The target was a PEGA domain-containing protein from Myxococcus.

Target sequence: MARAREMMAGAQSTSGDVALRCDPDDAEVYLDGVLQGLCSDYSGSPRGLTLGTGLHQIEVKKRGYWPYTTYYEPSGARARLTIQLRSSESVPGGSTP

Starting minibinder sequence: SDEEVEELGKLALKELKEDNPDLSDDLEPHSYLEEELKSGTRRYIFKFYADSGKEYVFAIEVN

Folding the sequences together gives this model.
Amino acid sequence: MARAREMMAGAQSTSGDVALRCDPDDAEVYLDGVLQGLCSDYSGSPRGLTLGTGLHQIEVKKRGYWPYTTYYEPSGARARLTIQLRSSESVPGGSTP
Amino acid sequence: SDEEVEELGKLALKELKEDNPDLSDDLEPHSYLEEELKSGTRRYIFKFYADSGKEYVFAIEVN
């Protein structure tokens, strides 16, 4: 009973981690609008992005790239989110590698 | 594996093109989510952005 109550207080919907793999990996990560750090900080080695129960907005942003937004609700599964940011700049003669 | 994910992404696009035949054949996923369920089943959710800016989502489960 006590463990069930703790889980219900922490939700039947679960909390969890999501490992992030981004390119570029120094993009900034926002969780529910709050800056968390860089994608490389949450690679799952050693830790991923910690999510509470319920649906969360995850944003990944870097200057020069279109912002990425997705919504994720942890299910208790081990999760990895892989993102390829898209350049927001036309680079008619000055492309970067 | 990265090879498995690439193959699954191509499958996801093929399935999306059945209902959306004007999607490009060489469209690549913008992102994907991989979940490993307690049963051992892996679930992949692929997202693609068309040139119009419309987002397409397709989920695949692998036992």

Every structure and every judgment about binding below came from computation, and none was measured in an experiment.

## Design 1

The starting binder received E35F and R43L. Its E35, on the first strand, had hydrogen-bonded to target Y72 and rested against Y72 and A77, while its R43, on the second strand, had no stable target contact. The modelled interaction became far weaker, and the binder could not be placed reliably. Losing the hydrogen bond may have contributed, but neither mutation was tested alone.

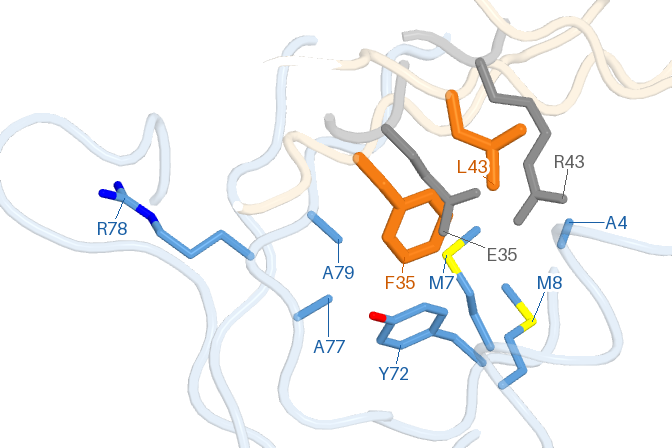
E35F and R43L with target residues including Y72 and A77, showing old side chains in gray, new ones in orange and the target's residues in blue. These views use one predicted model apiece and draw its polar contacts as dashes; the text goes by what most predictions agree on, which may be fewer bonds.

## Design 2

L33Y altered a first-strand leucine nestled against target Y72 and L81, and K47Q replaced a second-strand lysine hydrogen-bonded to target T70. The pair was predicted to be strongly deleterious, and no dependable binding arrangement emerged. Tyrosine may have been too bulky for the leucine's place, or glutamine too short to reach T70.

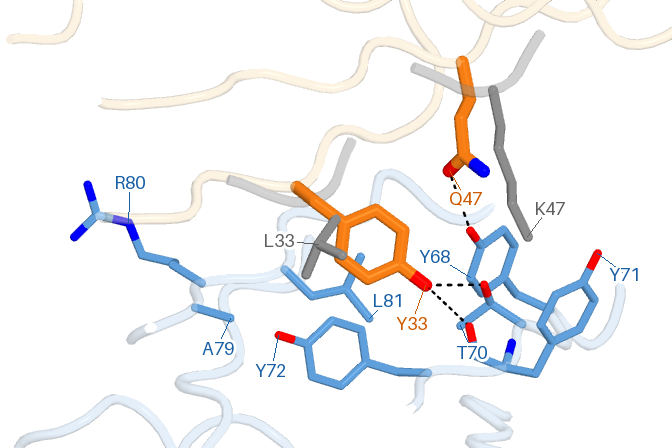
L33Y and K47Q near target T70, Y72 and L81.

## Design 3

D2S, L33I and E36R came together. The binder's D2, in the first helix, had formed a salt bridge with target R21, its L33 had touched target Y72 and L81, and its E36 had held target R78 by a salt bridge and backbone pairing. This design was inferior by the score.

Isoleucine kept the leucine's partners, but both salt bridges vanished and the binder shifted. Its E34 gained a bridge to target R80, while its H30 left target R86. Placing arginine beside the positive R78 was probably unfavorable.

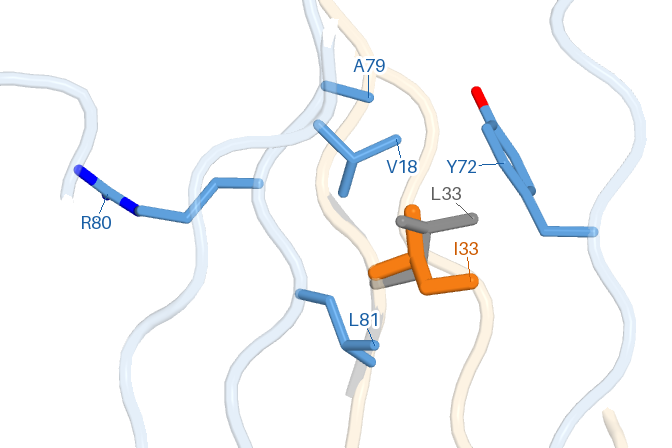
L33I with target V18, Y72 and L81.

## Design 4

H30Y was paired with L33Q. On the first strand, H30 had leaned on target Y68 and R86 and hydrogen-bonded to the Q84 backbone, while L33 had lain against target Y72 and L81. The result was expected to be a much weaker binder, with no trustworthy placement. Polar glutamine plausibly suited the leucine's hydrophobic patch poorly, although the tyrosine could also have been responsible.

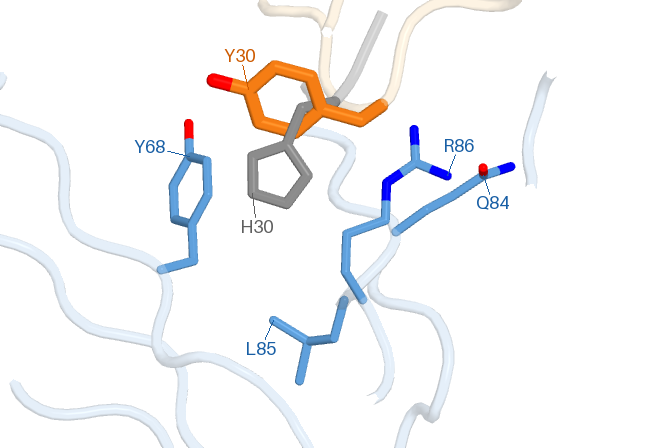
H30Y beside target Y68, Q84 and R86.

## Design 5

E34D and E36F changed two first-strand glutamates whose backbones paired with target R80 and R78, respectively. E36 also formed a salt bridge with R78. The modelled interaction got weaker. Backbone pairing survived, but that bridge disappeared, as did the one from binder D2 to target R21. Phenylalanine apparently gave up a charge pair without supplying any packing in return.

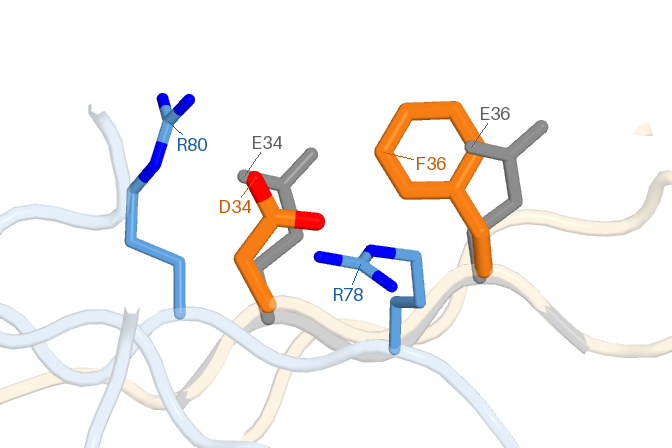
E34D and E36F with target R78 and R80.

## Design 6

S31K, Y32F and E36L all lay on the first strand. S31 had hydrogen-bonded to target Y68 and fitted against Y68 and I83, Y32 had touched and hydrogen-bonded to target T82, and E36 had paired with target R78. The combination was far inferior by the score, and its position on the target was uncertain. Lysine may have crowded the serine's site, though all three mutations removed groups that had made polar contacts.

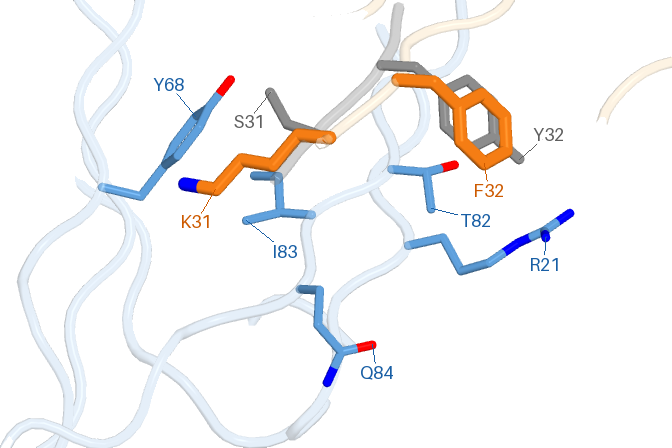
Y32F and S31K, laid onto the earlier design's pose, near target Y68, T82 and I83.

## Design 7

Again from the starting sequence, E36W replaced the glutamate paired with target R78, and F58Q changed a third-strand residue without a lasting target contact. The mutations were predicted to be beneficial, and this became the best design so far.

Tryptophan retained the backbone pairing and lay across target R78, A79 and R80. Binder E34 gained a salt bridge to R80, while binder H30 lost its packing against target R86. The broad indole ring probably repaid the lost charge pair by covering surface that phenylalanine had not, although a contribution from F58Q could not be excluded.

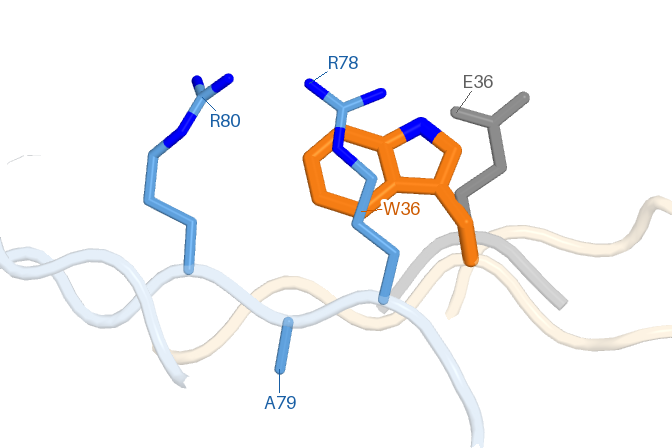
E36W with target R78, A79 and R80.

## Design 8

Y32F, E35D and Y49F were added to design 7. Binder Y32 had paired with and rested on target T82, E35 had hydrogen-bonded to target Y72, and second-strand Y49 had touched target R86. A weaker binder was expected. Yet all these contacts persisted, D35 added a hydrogen bond to target S75, and binder E34 settled against target R80. The contacts did not explain the decline.

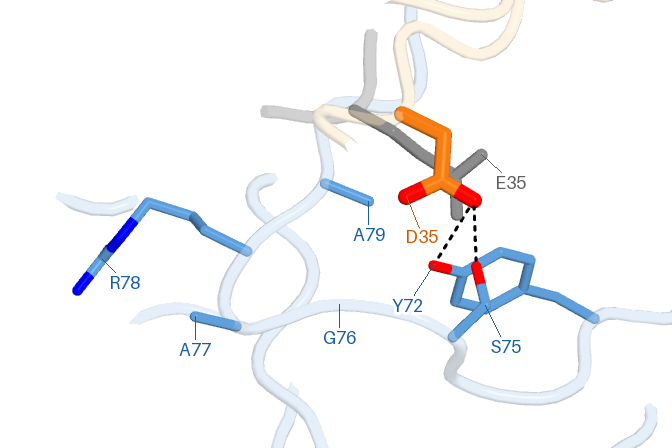
E35D near target Y72 and S75.

## Design 9

Design 7 next received E7R, H30D and A59V. H30 had touched target Y68 and paired with the Q84 backbone, whereas the binder's helical E7 and third-strand A59 had no regular target partners. The modelled interaction got stronger, and all three mutations were carried forward.

D30 kept the backbone pairing, packed against target R86 and formed a salt bridge with it, while binder Y49 lost its packing there. The new charge pair was the likeliest explanation, though it was not isolated from the other changes.

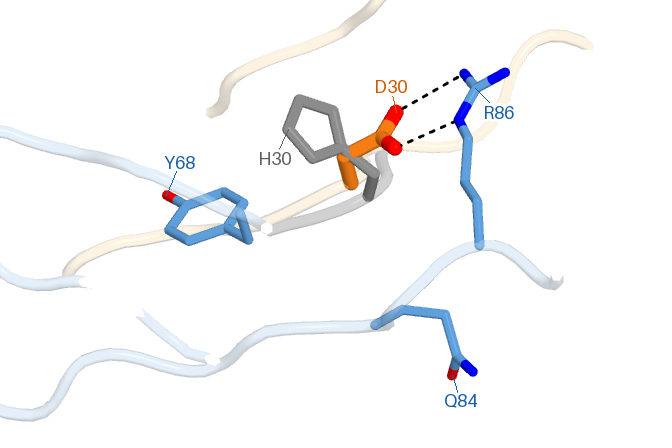
H30D with target Y68, Q84 and R86.

## Design 10

W36D removed the ring spanning target R78, A79 and R80, and D51K reversed a charge in a binder loop that did not consistently meet the target. Relative to design 9, the pair was predicted to be deleterious. D36 kept only the backbone pairing. New packing of binder D30 against target Y68, and of binder Y49 against target R86, apparently could not replace the tryptophan's surface.

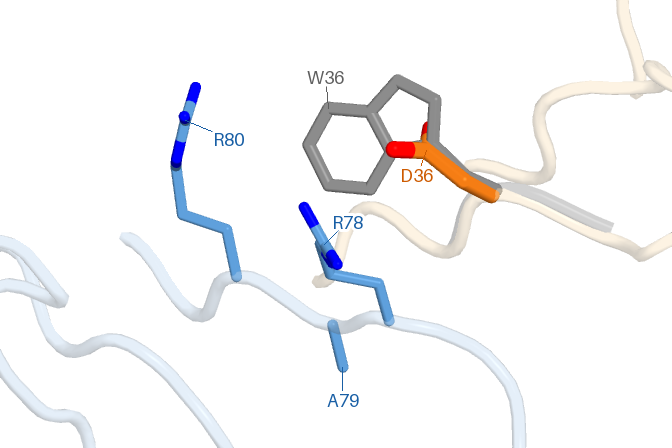
W36D beside target R78, A79 and R80.

## Design 11

I45T and E61D changed the second and third strands of design 9, where neither old residue had a persistent target contact. The design was superior by the score and became the best design so far. The replacements did not engage the target either, so direct contacts left the gain unexplained.

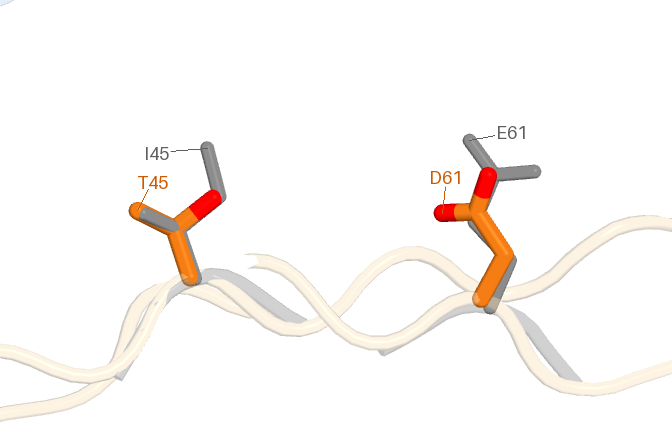
I45T and E61D, with no target residue close enough to be drawn.

## Design 12

W36D and D51K were applied to design 11, together with E15I in the first helix. Of the three old residues, only W36 had engaged the target, along R78, A79 and R80. The modelled interaction weakened.

D36 formed a salt bridge with target R80, and binder D30, E35 and Y49 gained contacts with target Y68, Y72 and R86, respectively. However, R86 lost its salt bridge to D30 and its backbone hydrogen bond from Y49. A charge pair at position 36 again seemed to be worth less than tryptophan's packing.

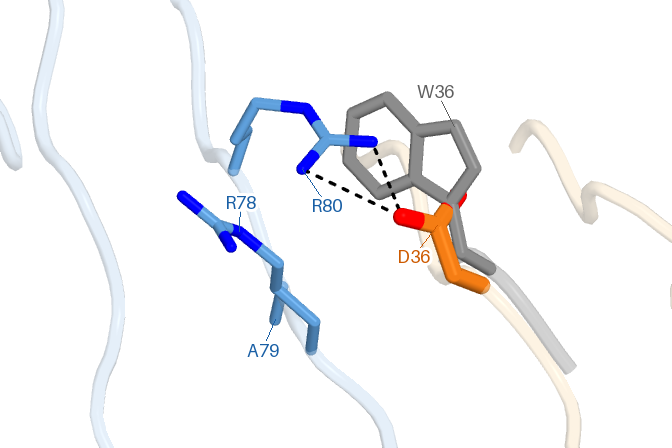
W36D and the target stretch from R78 to R80.

## Design 13

D30S, E35D and K47E were combined. Binder D30 had formed the salt bridge to target R86, E35 had only grazed the target around Y72 and S75, and K47 had hydrogen-bonded to target T70. This was expected to be a far weaker binder than design 11.

D35 hydrogen-bonded to Y72 and S75, but S30 kept only its backbone pairing and E47 merely brushed target Y68. Binder Y49 also lost its bond to R86. The losses at R86 and T70 probably outweighed the gains.

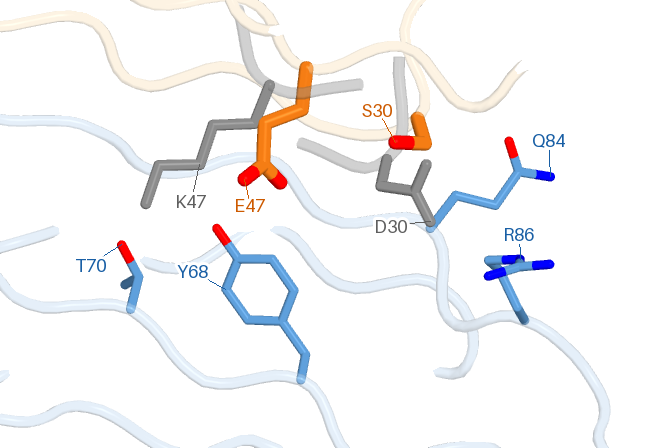
D30S and K47E with target Y68, T70, Q84 and R86.

## Design 14

D30Y, W36K and K47Y replaced the binder's partners for target R86, the R78 to R80 stretch and T70, respectively. The set was predicted to be strongly deleterious against the best design so far.

Y30 rested on target Y68 with no salt bridge, K36 retained only backbone pairing, and Y47 scarcely met T70. Binder S31 and E35 gained hydrogen bonds to target T82 and Y72, while binder Y49 lost its bond to R86. Removing several side-chain anchors at once, and putting lysine near arginines, likely accounted for the decline.

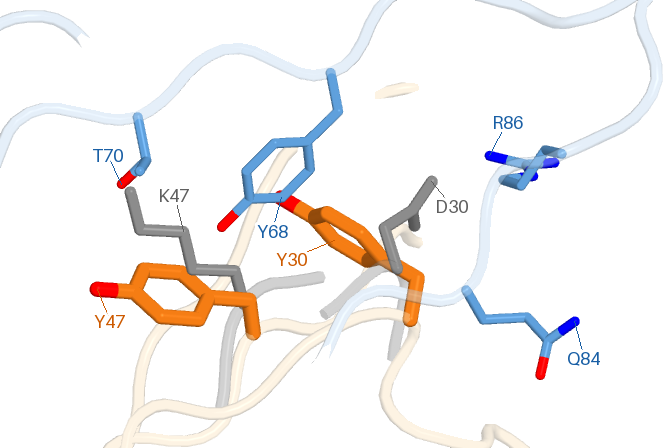
D30Y and K47Y near target Y68, T70, Q84 and R86.

## Design 15

D30Y and E34S removed the acidic groups that formed salt bridges with target R86 and R80. The design was inferior to design 11 by the score. Both positions kept their backbone pairing, Y30 leaned on target Y68, and binder Y49 exchanged its hydrogen bond to R86 for packing. Aromatic contact seemed a poor substitute for the charge pairs.

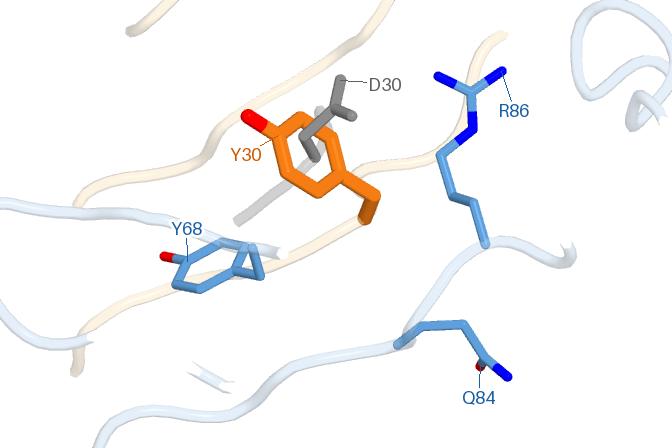
D30Y with target Y68, Q84 and R86.

## Design 16

S31M, Y32T and E35W were introduced into design 11. S31 had fitted against target Y68 and I83, Y32 had lain on target T82, and E35 had made only glancing contact around target Y72. The modelled interaction became much weaker, leaving no reliable complex to inspect. Methionine could not reproduce the serine's hydrogen bond to Y68, and added bulk at position 31 or 35 may have obstructed strand pairing.

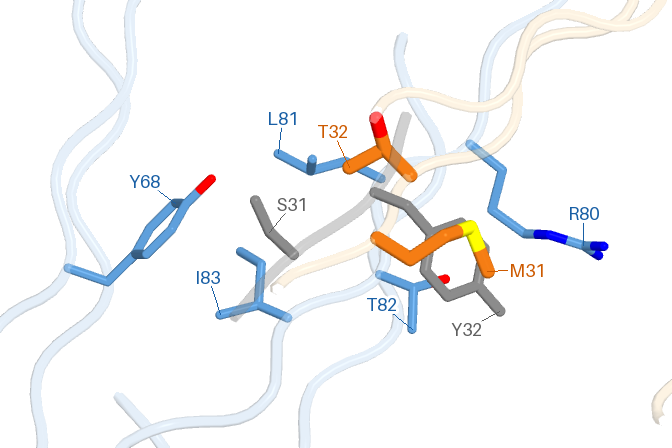
S31M and Y32T, laid onto the earlier design's pose, near target Y68, T82 and I83.

## What the predictions favored

Design 11 was the best overall and was expected to be a far stronger binder than the starting design. It carried E7R, H30D, E36W, I45T, F58Q, A59V and E61D.

Final sequence: SDEEVERLGKLALKELKEDNPDLSDDLEPDSYLEEWLKSGTRRYTFKFYADSGKEYVQVIDVN

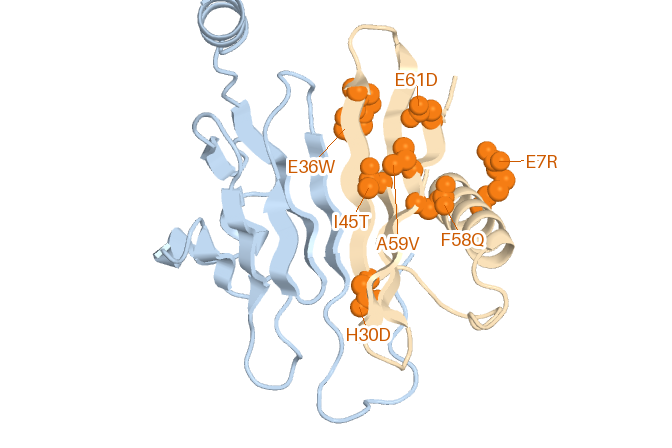
The whole final complex, with the target in pale blue, the binder in pale orange and side chains that differ from the start as orange spheres.

The predictions favored a binder strand whose positions 30, 32, 34 and 36 paired backbone to backbone with target Q84, T82, R80 and R78. Several inferior designs kept this pairing, so side chains appeared to decide among them. The preferred ones were acidic residues at 30 and 34, facing target R86 and R80, and tryptophan at 36, covering target R78 to R80.

The best design also retained a small hydrogen-bonding serine at 31 for target Y68, tyrosine at 32 against target T82, and hydrophobic leucine at 33 against target Y72 and L81. From its second strand, K47 reached target T70 and Y49 made a backbone hydrogen bond to target R86.

The predictions disfavored designs with long side chains at 31, polar or aromatic ones at 33, aromatic ones at 35, positive charge at 36, or replacements for D30, W36 or K47. Because the mutations always came in groups, each of these preferences remained an inference.